# Mutating an antibody Fv against the nucleoid-associated protein NITGR_190055

A methionine on a short helix, with acidic residues nearby on either side, marked the site studied here on the bacterial nucleoid-associated protein NITGR_190055. The binder was an antibody Fv, numbered sequentially along each chain. All structures and binding outcomes were computed from modelled interfaces, and none was measured.

Target sequence: MFGKFGDLMKNAQAIQEKMAEMQTELAGKTVEASAGGGMVKITANGLNEILSVHIDEELINMQDRAILEDLVTGAINEVHRKVQALSQEEMGKITGGLNIPGLFPPPQA

Starting design: VH: EVQLQQSGTVLARPGASVKMSCEASGYTSKLRRFHWVKQRPGQGLEWIGAIIIGIDYISYIQKFKGKAKLTAVTSTTSVYMELSSLTNEDSAVYYCTLFGAKREPVYWGQGTLVTVSA VL: EIVLTQSPVTLSVTPGDSVSLSCRASRDIDNDLHWFQQTSHESPRLLIKYASTLLSGIPSRFSGSGSGTDFTLSINSVETEDFGMYFCQQSATTLRTFGGGTKLEIK

Modelled complex:
């Protein structure tokens, strides 16, 4: 009885340690997205923390606030999609391709 | 000296398509913001859409989505507008405009007259 | 899409009169409003950008004011070359809609 319960707890601990290791790995990985021919560039890590935003001076000098905001929004959305893809890929490596509820969104049809 | 030269008058039949051009000369910025504007006889100005050379950006007002198509040749200073499925409602003068930077004016082409008749 | 309503539709005045033209936005657009003039058979030209900034080369009798939803173009002592159409345009969004216009005509 204790042996079977102890084995279950060891397996849960191993999974938790792998998840923590994955989060550390993701924090060290980066993705970049751009918009407007590279005039807006955004870098994020695998935990979706934005690390930098670069806006080309020519885009600023254009003085079209609505266009600038639209391009920044597009770059943010694209970098978010890339972070999600990176997280999904890294989770797949750790789980052997199993979907673990609550860690990643399931693939959508 | 900045000048916008538009292509000439178009006479077209209903249902046809027309492609008109606008060429900017004397403008040195990498970012060239071209807007297109429609004006029917005796009526006000209608903004159609924009294409910005230097960034991959095109926008249309809802009324002209599917009616107008904006293109550009990035190696030149020319932009194009194609109007499809022409009707009498498309008979108008079409202006191209180029928006300058902070201190520059807005430049207007001379307009392209499109007449659609059966 | 932002709707701009200009009033009056037509304004008849004598040279030397001072006038005000109104433009109202369907929502708050801060100061992202511009005024264009179109005289006779020519292309429009920009007079005022960002509600109140007069462009270089435009006579000082033109001025603009307002913010939010209510904007005014003022012409102090109208001259004969001022007669024509006046349009407001907004840039608060990437879709730069125009108002319907005000015709300034000689009485």

That methionine, target M62, initially lay against heavy-chain L31 and R33. The heavy-chain CDR-H2 loop reached target G36, M39, I67 and D70, while light-chain D32 and R96 formed salt bridges with target R65 and D64, respectively. The starting design served as the initial running best.

## Heavy-chain G54R + Y57W with light-chain T93P

In simulations of the complex, this candidate was predicted to bind far less favorably than the running best. No reliable pose emerged, leaving the cause uncertain. Heavy-chain G54 had grazed target G36 and M39, and Y57 had rested on target I67 and hydrogen-bonded to D70. Larger side chains may have crowded this surface, or proline may have distorted CDR-L3 near target A66.

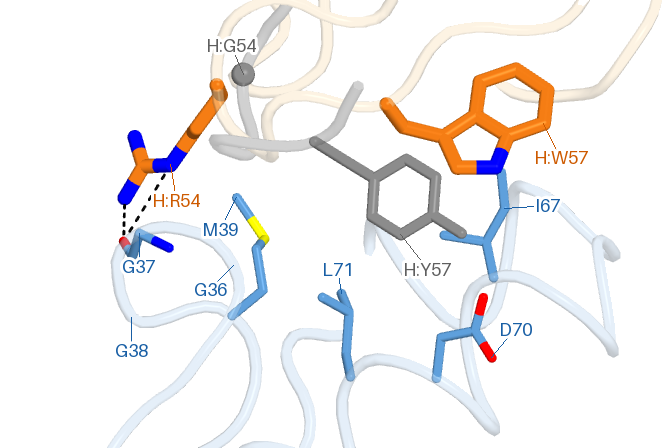
Heavy-chain Y57W and G54R near target G36, M39, I67 and D70, with old side chains gray, new ones orange and target residues blue. In every panel, a dashed line is a polar contact in that particular model; the discussion ignores those that don't recur across predictions.

## Heavy-chain R33Q + I55L + K102Y

Relative to the running best, this candidate was predicted to bind better, and it was carried forward. Heavy-chain I55 had contacted only target G36 and M39. Leucine, branching farther from the backbone, also reached L59, M62 and L71, with a backbone hydrogen bond to G37. Heavy-chain Q33 replaced the salt bridge to target D64 with a hydrogen bond, and Y102 retained contact with target Q63. The wider hydrophobic contact was a plausible, though not isolated, cause.

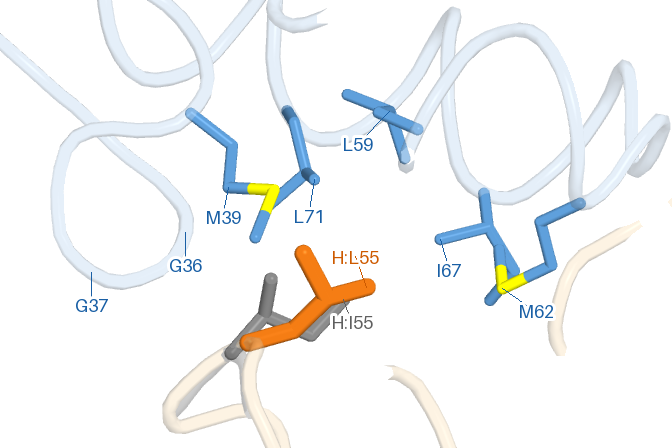
Heavy-chain I55L among target G36, G37, M39, L59, M62 and L71.

## Heavy-chain L31S + Y102T

On evaluation, this candidate was predicted to bind more weakly than the running best. Heavy-chain L31 had covered target M39, E58, L59 and M62, whereas the small, polar serine kept only M62. Heavy-chain T102 added hydrogen bonds to target Q63, but these apparently did not make up for the lost packing.

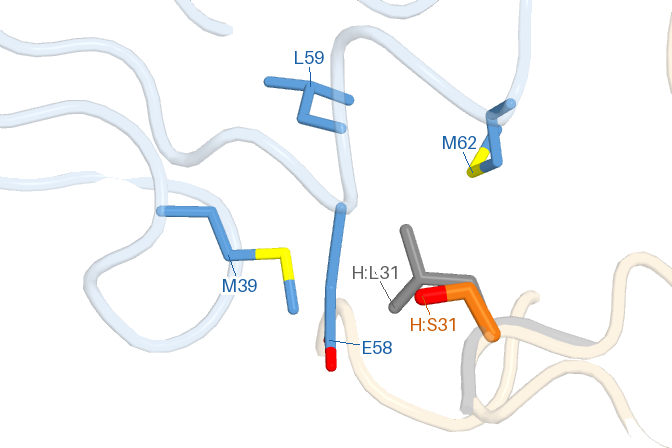
Heavy-chain L31S beside target M39, E58, L59 and M62.

## Heavy-chain K30H with light-chain D30E

The modelled complex was about as favorable as that of the running best, which was retained. Heavy-chain H30 lay against target E58 as lysine had. It and heavy-chain L31 gained backbone hydrogen bonds to E58, although L31 lost target L59. Light-chain E30 preserved the salt bridge that aspartate had made with target R65, as suited an exchange of one acid for another.

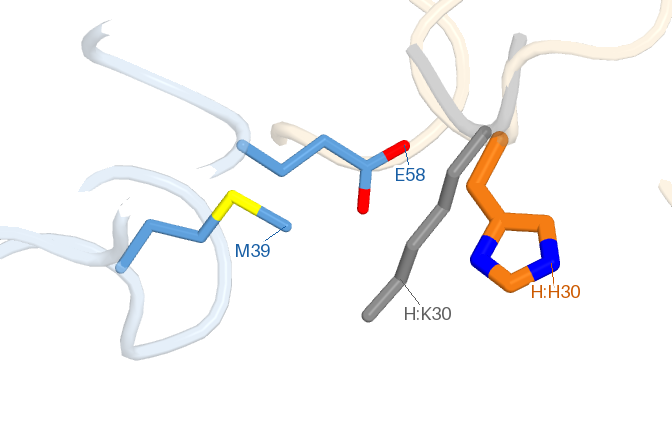
Heavy-chain K30H near target M39 and E58.

## Heavy-chain I52Y with light-chain D32R

Compared with the running best, this pair was expected to bind about the same, and it was not adopted. Heavy-chain Y52 kept isoleucine's contact with target I67, added M62 and hydrogen-bonded to D64. Light-chain R32 still contacted target R65 but replaced a salt bridge with adjacent positive charges. A gain and a penalty may have cancelled.

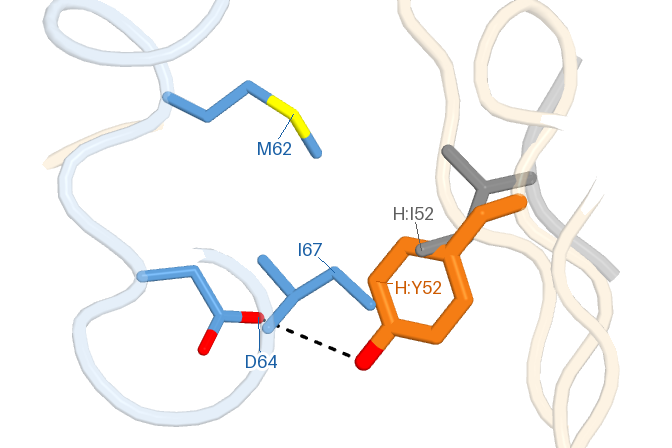
Heavy-chain I52Y beside target M62, D64 and I67.

## Heavy-chain L31I with light-chain T94V

This candidate was computed to bind more strongly and became the running best. Both positions kept their partners: target M39, E58, L59 and M62 for heavy-chain I31, and target A66, I67 and D70 for light-chain V94. Nearby, heavy-chain K30 gained a backbone hydrogen bond to target E58, and heavy-chain Q33 met target M62. Isoleucine may have fitted more closely, or exchanging threonine's hydroxyl for a methyl may have suited the nonpolar A66 and I67.

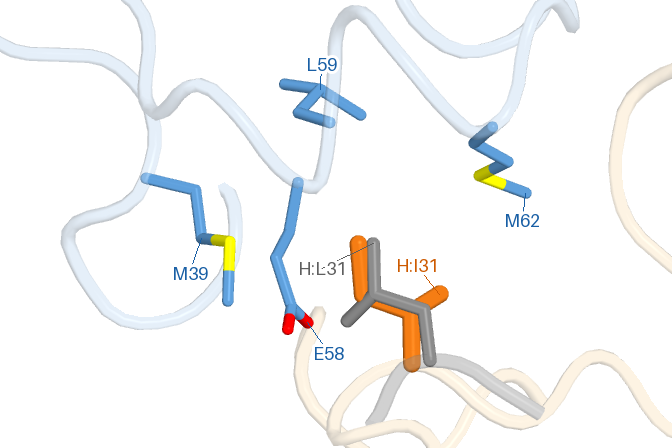
Heavy-chain L31I against target M39, E58, L59 and M62.

## Heavy-chain K30G with light-chain D32W + R96P

In simulations, this variant was predicted to bind far less favorably than the running best, and its placement on the target was unresolved. The mutations removed the heavy-chain lysine lying on target E58 and the light-chain partners of target R65 and D64. Losing these charges, or altering loop shape with glycine and proline, could have been responsible.

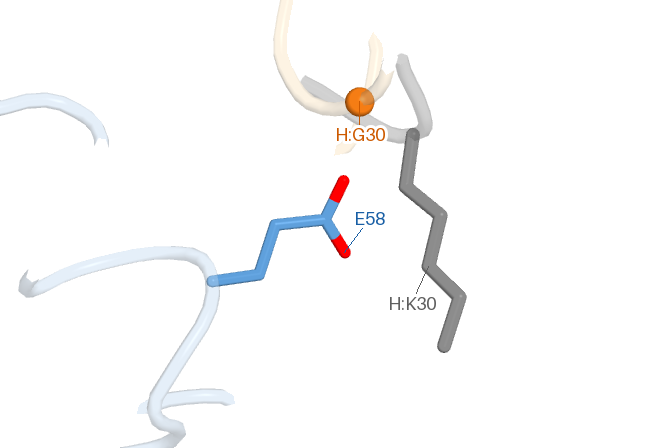
Heavy-chain K30G near target E58.

## Heavy-chain L55V + D56S + Y57I

Relative to the running best, this combination was expected to bind worse. The shorter heavy-chain V55 kept target G36, M39 and L71 but no longer reached L59 or M62. Heavy-chain I57 retained only target L71, losing tyrosine's contacts with I67 and D70, hydrogen bond included. Heavy-chain S56 gave up a faint contact with target G37. Hydrophobic character without sufficient reach seemed inadequate here.

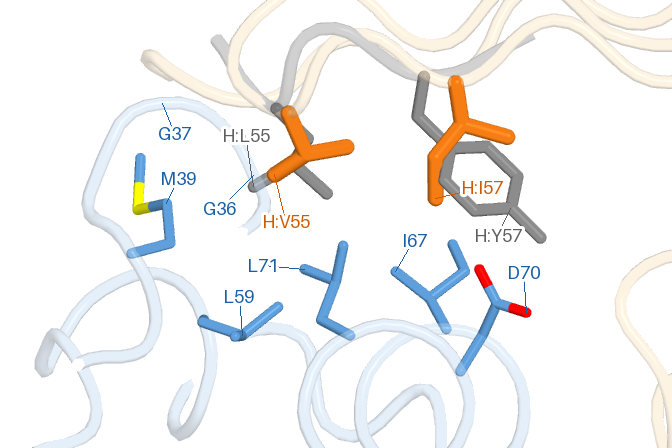
Heavy-chain L55V and Y57I near target M39, L59, I67, D70 and L71.

## Heavy-chain I31V + I52A + Y57N

Evaluation predicted much weaker binding than for the running best. Heavy-chain V31 lost target E58 and L59, A52 scarcely reached target I67, and N57 kept I67 but lost D70 and L71. Although heavy-chain L55 picked up target I67, shrinking three side chains together probably left the interface underfilled.

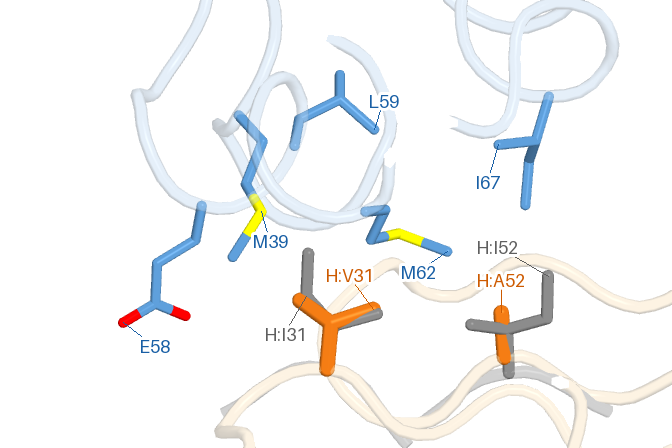
Heavy-chain I31V and I52A near target M39, E58, L59, M62 and I67.

## Heavy-chain S29N + G54A with light-chain R96Q

In the modelled complex, this candidate bound less favorably than the running best. Neutral light-chain Q96 lost the salt bridge to target D64, although heavy-chain R103 formed one instead. Heavy-chain A54 remained marginal near target G36, G37 and M39, while N29 lost serine's light touch on target E58. Neighboring CDR-H1 residues also shed contacts with target E58, L59 and M62, so the cost may have been shared.

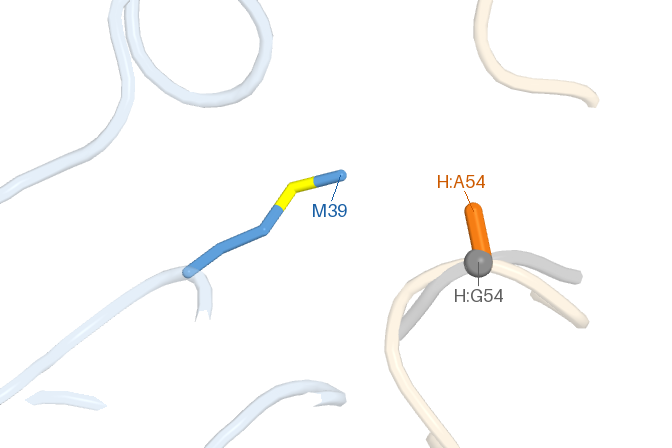
Heavy-chain G54A beside target M39.

## Heavy-chain A101K + R103G

Against the running best, this pair was predicted to bind better, and both mutations were kept. Heavy-chain A101 had rested on target M62, and R103 had lacked a steady partner; their replacements only brushed target N61 and M62. Heavy-chain Y102 moved from target Q63 to N61, and heavy-chain Q33 lost its hydrogen bond to target D64. These contacts did not explain the gain, though glycine may have let CDR-H3 settle differently.

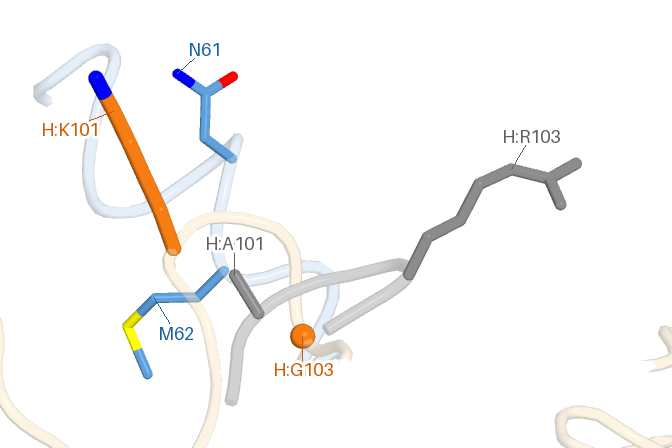
Heavy-chain A101K and R103G near target N61 and M62.

## Heavy-chain I31L + Y102R

This candidate was expected to bind more weakly than the running best. Restored heavy-chain L31 contacted target E58 and M62 but missed M39 and L59, while heavy-chain R102 lay on target Q63 instead of N61. Hydrogen bonds to target D64 and G37 returned elsewhere, apparently without compensating. Leucine had covered the whole patch earlier, so its fit probably depended on its surroundings.

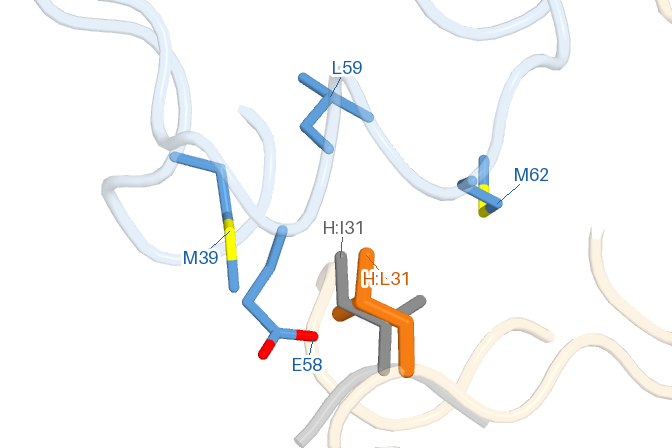
Heavy-chain I31L beside target M39, E58, L59 and M62.

## Heavy-chain D56Q + Y57N

Simulations predicted that this variant would bind less favorably than the running best. Heavy-chain Q56 made firmer contact with target G37, but N57 lost target I67 and the hydrogen bond to D70, only skimming D70 and L71. New hydrogen bonds to target D64 and N61 formed elsewhere. Asparagine probably could not replace tyrosine's combination of a broad ring and a distant hydroxyl.

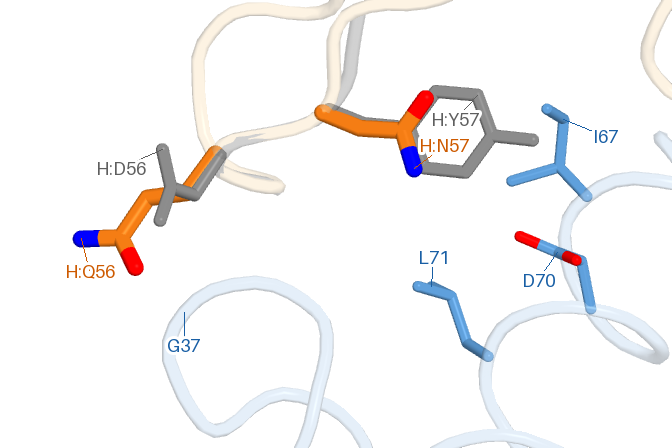
Heavy-chain Y57N and D56Q near target G37, I67, D70 and L71.

## Heavy-chain Q33V + Y102M with light-chain A92L

Relative to the running best, this candidate was computed to bind far worse. Heavy-chain V33 stayed on target M62, heavy-chain M102 exchanged target N61 for Q63, and light-chain L92 only skirted target R65 and A66. Such modest contact changes did not account for the size of the decline.

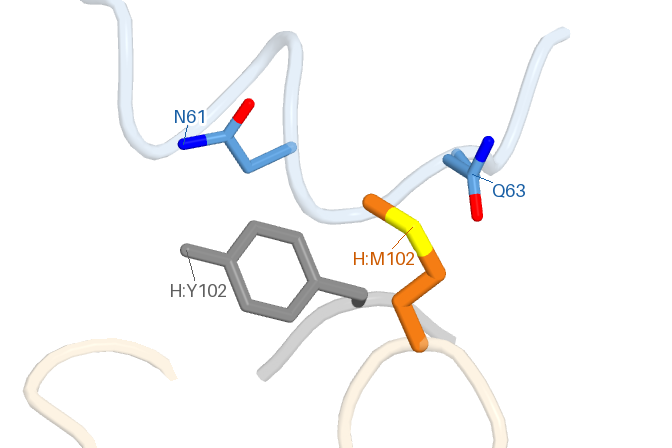
Heavy-chain Y102M near target N61 and Q63.

## Heavy-chain I52Y + L55A + Y102V

When evaluated, this candidate was predicted to bind much more weakly than the running best. Heavy-chain Y52 again added target M62 and D64, but A55 lost target L59, M62 and L71 and barely reached G36 and M39. Heavy-chain V102 shifted from target N61 to Q63, and light-chain V94 lost target D70. Since I52Y had been tolerated in another combination, losing leucine's packing was a likelier cause, possibly compounded by Y102V.

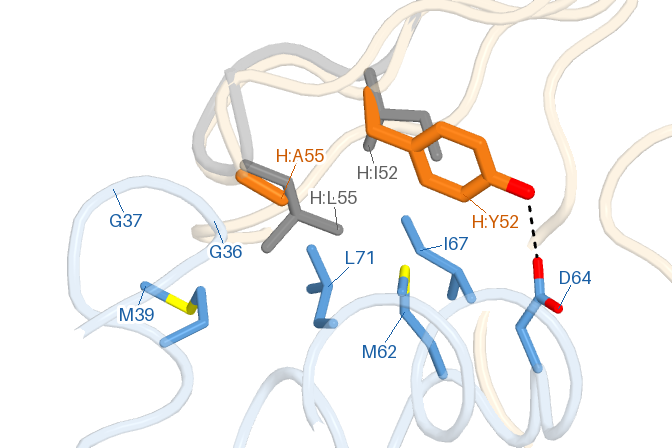
Heavy-chain L55A and I52Y near target G36, M39, M62, D64, I67 and L71.

## The resulting design and the preferences of the site

The best design overall carried heavy-chain L31I + R33Q + I55L + A101K + K102Y + R103G and light-chain T94V. It was predicted to bind far better than the starting design, with a confidently modelled interface.

Final design: VH: EVQLQQSGTVLARPGASVKMSCEASGYTSKIRQFHWVKQRPGQGLEWIGAIIIGLDYISYIQKFKGKAKLTAVTSTTSVYMELSSLTNEDSAVYYCTLFGKYGEPVYWGQGTLVTVSA VL: EIVLTQSPVTLSVTPGDSVSLSCRASRDIDNDLHWFQQTSHESPRLLIKYASTLLSGIPSRFSGSGSGTDFTLSINSVETEDFGMYFCQQSATVLRTFGGGTKLEIK

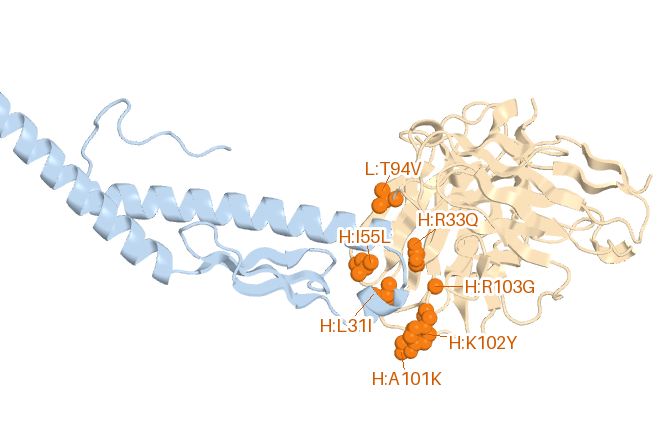
The whole final complex, with the target pale blue, the binder pale orange and side chains differing from the start as orange spheres.

The predictions favored thorough coverage of the hydrophobic surface formed by target M39, L59, M62, I67 and L71. This called for full-sized aliphatic residues at heavy-chain I31 and L55, supported on target I67 by heavy-chain I52 and light-chain V94. Tyrosine was preferred at heavy-chain position 57, where it spanned target I67 and L71 and hydrogen-bonded to D70. It was also preferred at position 102, against target N61, in a loop carrying K101 and G103.

Around this core, the favored design paired light-chain D30 and D32 with target R65, light-chain R96 with target D64, and heavy-chain K30 with target D56, while light-chain Y50 hydrogen-bonded to the target Q63 backbone. Some of these charges appeared negotiable, since candidates containing heavy-chain K30H or light-chain D32R held level.

Because mutations always came in groups, individual preferences remained inferences. The predictions nevertheless argued against shortening heavy-chain residues 31 or 55, replacing either heavy-chain tyrosine at 57 or 102, removing light-chain R96, putting proline at the tested CDR-L3 positions, or trading hydrophobic packing for extra hydrogen bonds.